The binder covered a stretch of strands and neighbouring helices on a polymerase nucleotidyl transferase domain-containing protein from Chlamydiia, a surface that mixed hydrophobic and charged side chains. All structures and effects reported here are a structural model's predictions, plausible but untested by experiment.

Target: MNIPSEFDVLGLVCGKLDEFEKPYMLTGSFASNYYAEPRMTRDIDIVLEVSVLDGEKLCLMFGHEFYMEEEAVSDAIKRRSMFNIIHHDTVFKVDFIIRKDEEYRKVELQRRRRVVFNGIPLWIVSPEDLVISKLFWAKESQSQMQLKDIQNILDSVEDLDQEYLEGWIQKLHLEPIFQKLES

Starting minibinder, 90 residues: NLLAAFFDASDREELEDFIEFLKRELREIRRRDDGSSEAARRNRRLIILLAAAYAFLPPSNSYEGSRRQPEQSRRQGQRALRRYRAEAAQ

The starting design was the first parent sequence. Its helix 3 lay against target Tyr67 and Ile86, flanked by helix 2, while a loop and helix 4 extended the interface. Each candidate carried swaps in the binder and was compared with the parent sequence, the best design so far.

With I47W, P59Y, N61W and E64A, predicted affinity decreased. Trp47 spread from target Tyr67 onto Ile86, His88 and Val91, but in the loop, position 59 left target Met82 and position 61 left Ile97. The disturbed loop may have outweighed the added aromatic contact.

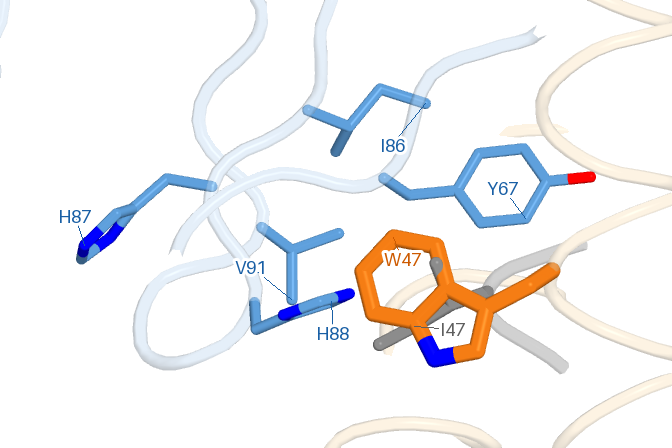
I47W beside target Tyr67, Ile86, His88 and Val91, with the old side chain gray, the new one orange and target residues blue. Only one of the repeated predictions is pictured each time, with dashes for its possible hydrogen bonds; the discussion ignores those that don't recur across predictions.

L26A, R30D, N61D and R79H also lowered predicted affinity. Binder Arg30 had hydrogen-bonded to the target backbone at His88 and Asp89, whereas Asp30 faced Asp89 with a like charge. His79 gave up a salt bridge to target Glu71, and Asp61 lost Ile97. Any of these could have contributed.

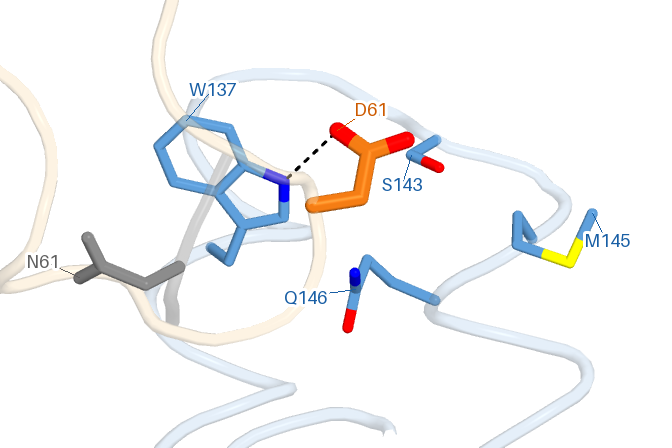
N61D near target Trp137, Met145 and Gln146, with the old binder laid onto the new pose.

G65A and R68L left predicted affinity essentially unchanged. Ala65 in the loop rested against target Trp137, while Leu68 in helix 4 lost only a faint contact with Met82.

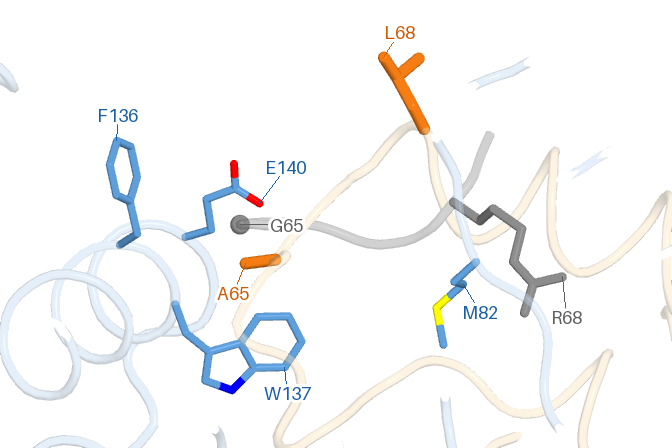
G65A and R68L with target Met82, Trp137 and Glu140.

Predicted affinity increased with R27L and R30K, both in helix 2. Arg27 had found no stable partner, but Leu27 lay against target Thr90 and Val91. Lys30 replaced backbone hydrogen bonds with a salt bridge to target Asp89. Nonpolar contact beside a charge pair plausibly suited this edge of the site, and both swaps entered the parent sequence.

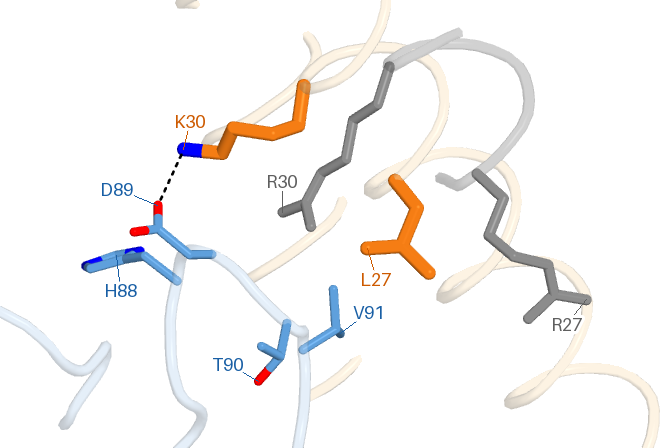
R27L and R30K with target Asp89, Thr90 and Val91.

The candidate with L27I, Y54Q, N61Q and R75M decreased predicted affinity. Ile27 kept target Val91 but lost Thr90, and Gln54 kept Lys93 but lost Ile86. Gln61 met target Trp137 and Met75 removed a like-charge pairing with target Arg79, apparently without compensating.

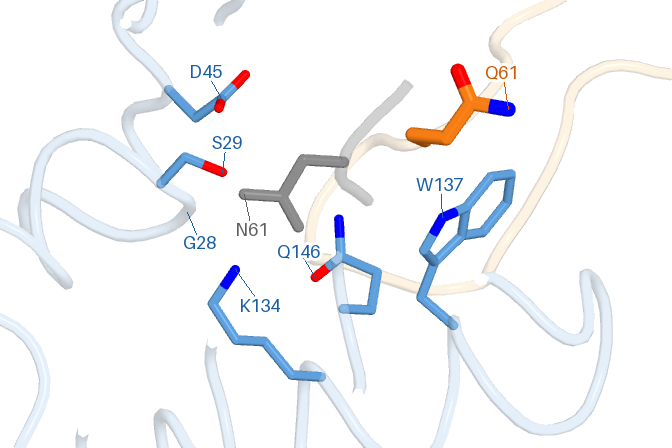
N61Q among target Asp45, Lys134, Trp137 and Gln146.

L27V with S66A reduced predicted affinity. The shorter Val27 only grazed target Val91 and missed Thr90. Position 66 had no stable target contact either way, so leucine's lost reach was the likelier cause.

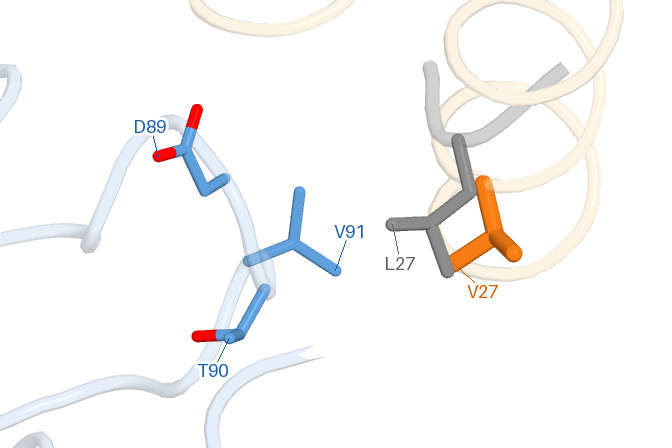
L27V beside target Asp89, Thr90 and Val91.

A51F, N61E, Y63Q and Q72D together increased predicted affinity. In helix 3, Ala51 had touched only target Tyr67, while the Phe51 ring also covered Glu69, Asn84 and Ile86. Glu61 hydrogen-bonded to target Ser143 and, through its backbone, Gln146. Asp72 formed a salt bridge with target Arg79 and a hydrogen bond to Ser81. Gln63, however, surrendered the tyrosine's contacts around target Ile97. No swap could be credited alone, and all were carried forward.

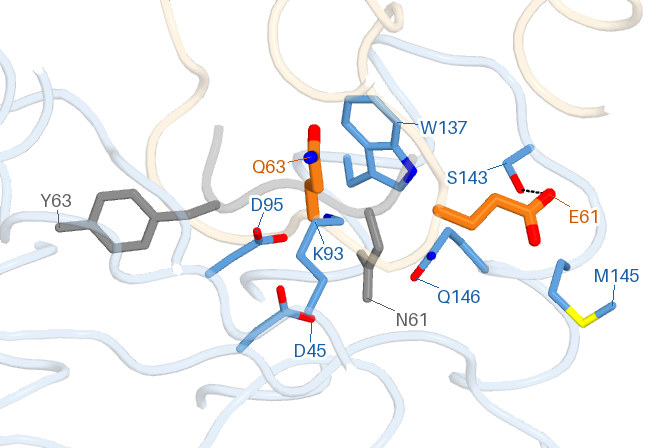
Y63Q and N61E near target Asp45, Lys93, Ser143 and Gln146, with the old binder laid onto the new pose.

Combining F51L, E61N, Q63Y and E64D brought a decrease in predicted affinity. Leu51 no longer reached target Glu69 or Asn84, Asn61 lost Ser143, and binder Asp72 lost its salt bridge. These losses seemingly outweighed Tyr63's return to target Ile97 and Asp64's salt bridge with Lys134.

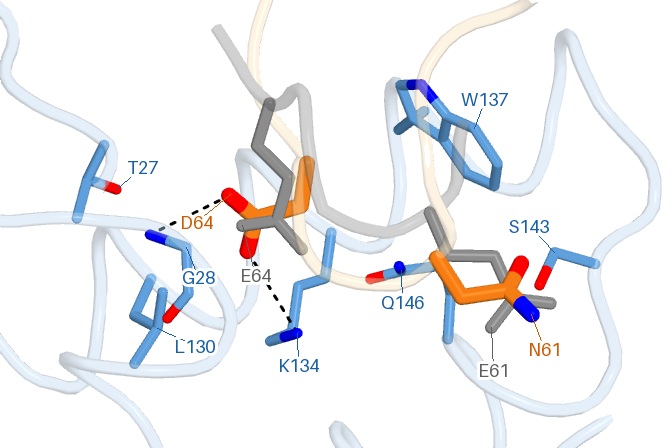
E64D and E61N with target Gly28, Lys134, Ser143 and Gln146.

Predicted affinity held about level with E20D and E61R. Asp20 preserved a salt bridge to target Arg42. Arg61 lost the bond to target Ser143 but kept Met145 and the backbone bond to Gln146, suggesting that a negative charge was not essential here.

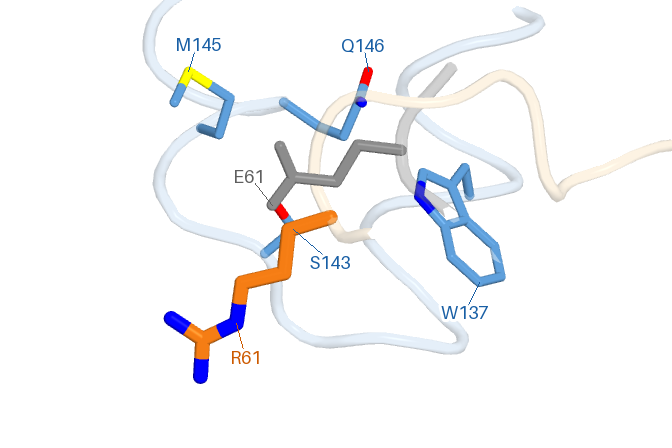
E61R beside target Ser143, Met145 and Gln146.

E16V and E64R made no appreciable difference to predicted affinity. Both glutamates had only brushed the target. Val16 lost touch with target Arg42, while Arg64 leaned on Trp137.

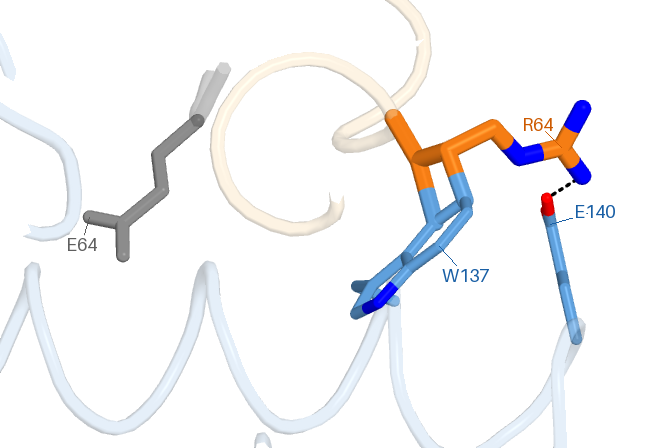
E64R near target Trp137 and Glu140, with the old binder laid onto the new pose.

S62G and S73L increased predicted affinity. Gly62 dropped a hydrogen bond to target Asp43, while Leu73 in helix 4 met Met82, where serine had made no lasting contact. The binder shifted, bringing its Pro59 against Met82 too and its Leu50 against target Val91. Better burial of the methionine, a more flexible loop, or both may have helped. Both swaps joined the parent sequence.

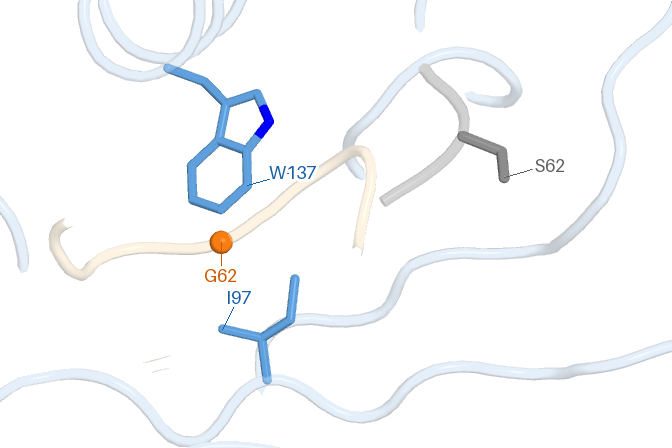
S62G near target Ile97 and Trp137, with the old binder laid onto the new pose.

With L27D, Y54A, G65H and Q76W, predicted affinity decreased sharply. Asp27 abandoned target Thr90 and Val91, a poor setting for a carboxylate, and Ala54 lost Ile86. His65 only skimmed target Lys100 and Arg105. Trp76 reached target Glu71 and Asp75 but forfeited glutamine's hydrogen bond to the Met82 backbone, and the binder moved.

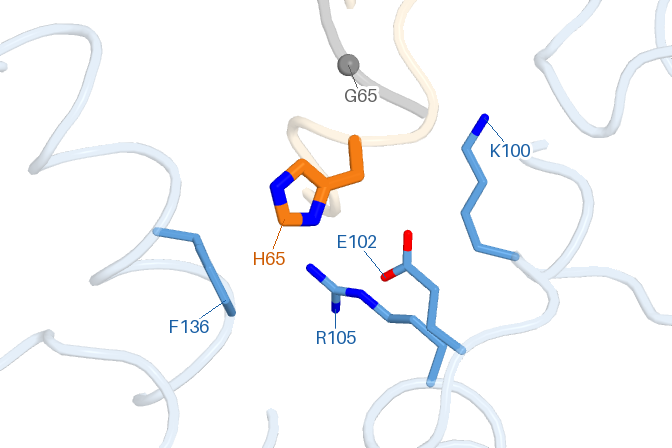
G65H near target Lys100, Glu102 and Arg105, with the old binder laid onto the new pose.

E16M, K23P, I48V and D72E produced a large decrease in predicted affinity. Met16 lost a salt bridge to target Arg42, and Pro23 loosened contact with Val91, possibly by distorting helix 2. Val48 retained target Tyr67. The longer Glu72 left target Arg79 and Ser81 and sat near the like-charged Asp75.

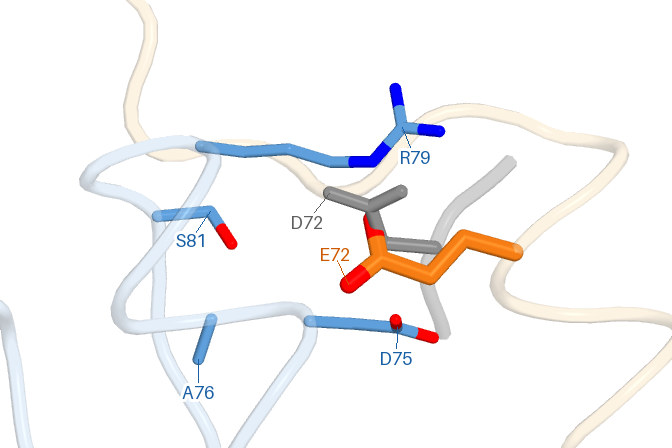
D72E with target Asp75, Arg79 and Ser81, with the old binder laid onto the new pose.

I47F and Q69E had little effect on predicted affinity. Phe47 added target His88 to Tyr67 and Ile86, and Glu69 traded Met82 and Trp137 for Ser81 and a salt bridge with Lys100. The binder shifted and its Phe51 lost target Ile86, so gains and losses may have cancelled.

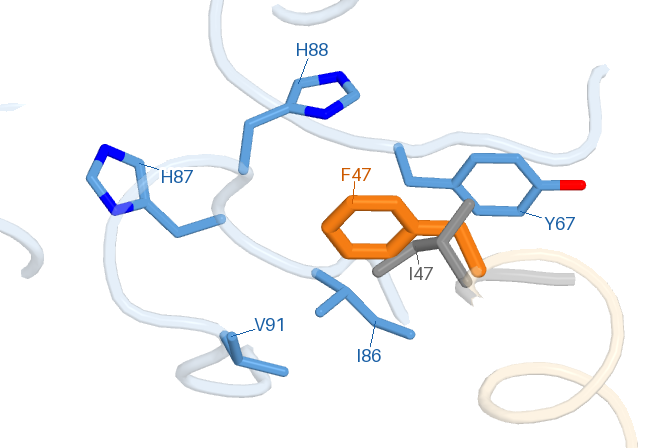
I47F with target Tyr67, Ile86 and His88.

Predicted affinity decreased with D72Q and Q76R. Gln72 lost the hydrogen bond to target Ser81 and scarcely met Arg79. Arg76 kept neither the contact with target Ala72 nor the bond to the Met82 backbone. Helix 4 probably depended on this polar fit.

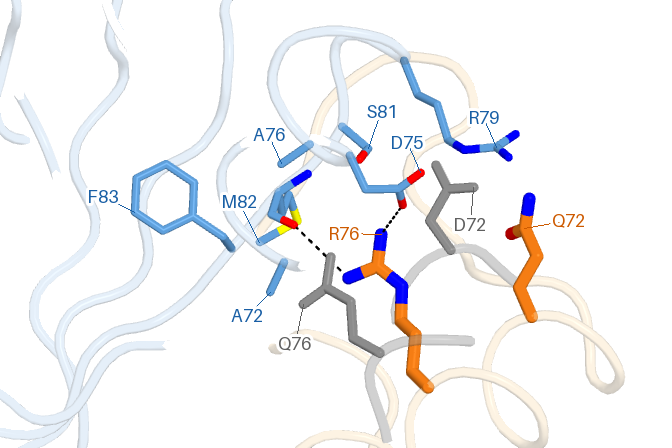
D72Q and Q76R with target Ala72, Arg79, Ser81 and Met82.

F51K and R79N weakened predicted affinity. Lys51 kept the phenylalanine's neighbours and added hydrogen bonds to target Asn84, but placed a charge beside Tyr67 and Ile86. Asn79 lost salt bridges to target Glu71 and Asp75. Either change could have been responsible.

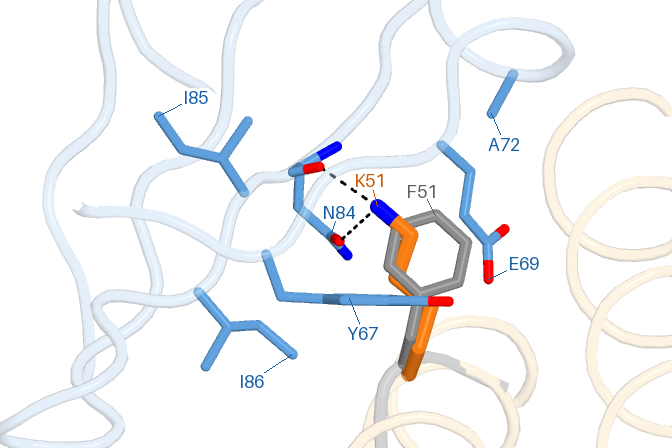
F51K among target Tyr67, Glu69, Asn84 and Ile86.

Pairing I47F with Y54Q kept predicted affinity about the same. Phe47 extended to target His88 and Val91, while binder Leu50 lost Val91. Gln54 retained target Lys93 but not Ile86.

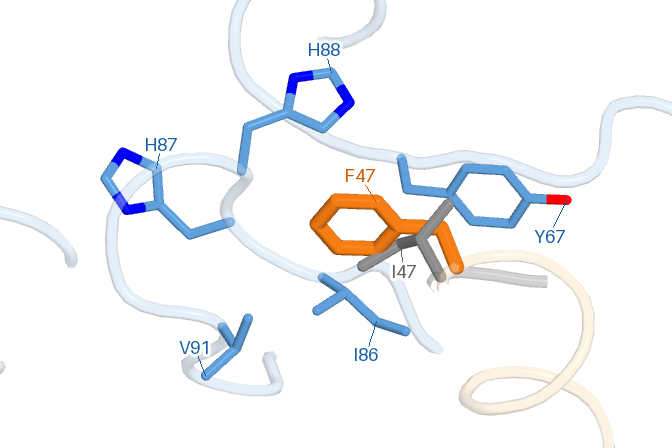
I47F with target Tyr67, Ile86, His88 and Val91.

Y54Q with S66P left predicted affinity similar. Gln54 again held only target Lys93, suggesting that the tyrosine ring was dispensable. Pro66, which has no backbone NH, exchanged a backbone hydrogen bond to target Glu140 for contact with Trp137, Glu140 and Ser141.

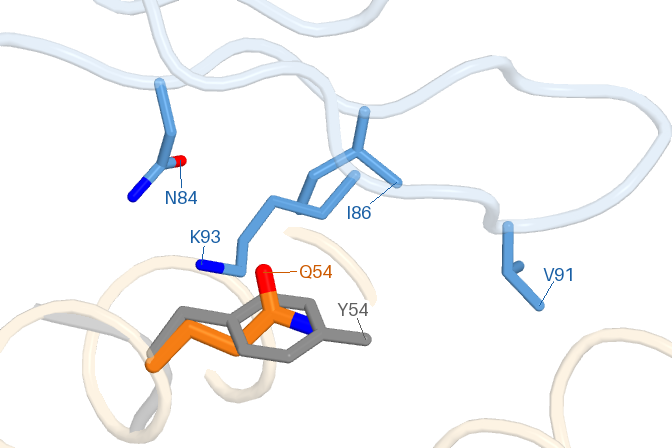
Y54Q beside target Ile86, Val91 and Lys93.

The best design overall carried R27L, R30K, A51F, N61E, S62G, Y63Q, Q72D and S73L. Its predicted affinity was far higher than the starting design's, and its interface was modelled with confidence.

Final design: NLLAAFFDASDREELEDFIEFLKRELLEIKRRDDGSSEAARRNRRLIILLFAAYAFLPPSEGQEGSRRQPEDLRRQGQRALRRYRAEAAQ

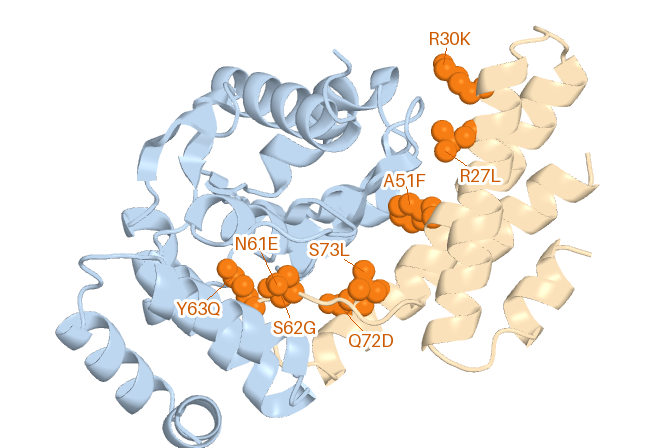
The final complex, with the target pale blue, the binder pale orange and side chains that differ from the start as orange spheres.

For this target, the predictions favored hydrophobic cover edged by matched polar groups, though most evidence came from grouped swaps. The cover came from binder Leu27 against target Thr90 and Val91, Phe51 over Tyr67 and Ile86, and Leu73 against Met82. At the edges, the preferred binder residues were Lys30 opposite target Asp89, a short acidic Asp72 by Arg79 and Ser81, Gln76 at the Met82 backbone, and Arg79 opposite Glu71 and Asp75. The favored loop combined Glu61, Gly62 and Gln63, with Glu61 finally pairing with target Lys134 and Gln63 with Glu108, although the loop tolerated several swaps. Phenylalanine at binder position 47 and glutamine at 54 were also tolerated. Features to avoid, judging from candidates with lower predicted affinity, were beta-branched residues at binder position 27, acids at 27 or 30, proline at 23, leucine or lysine at 51, longer side chains at 72, bulky ones at 76, and loss of the positive charge at 79.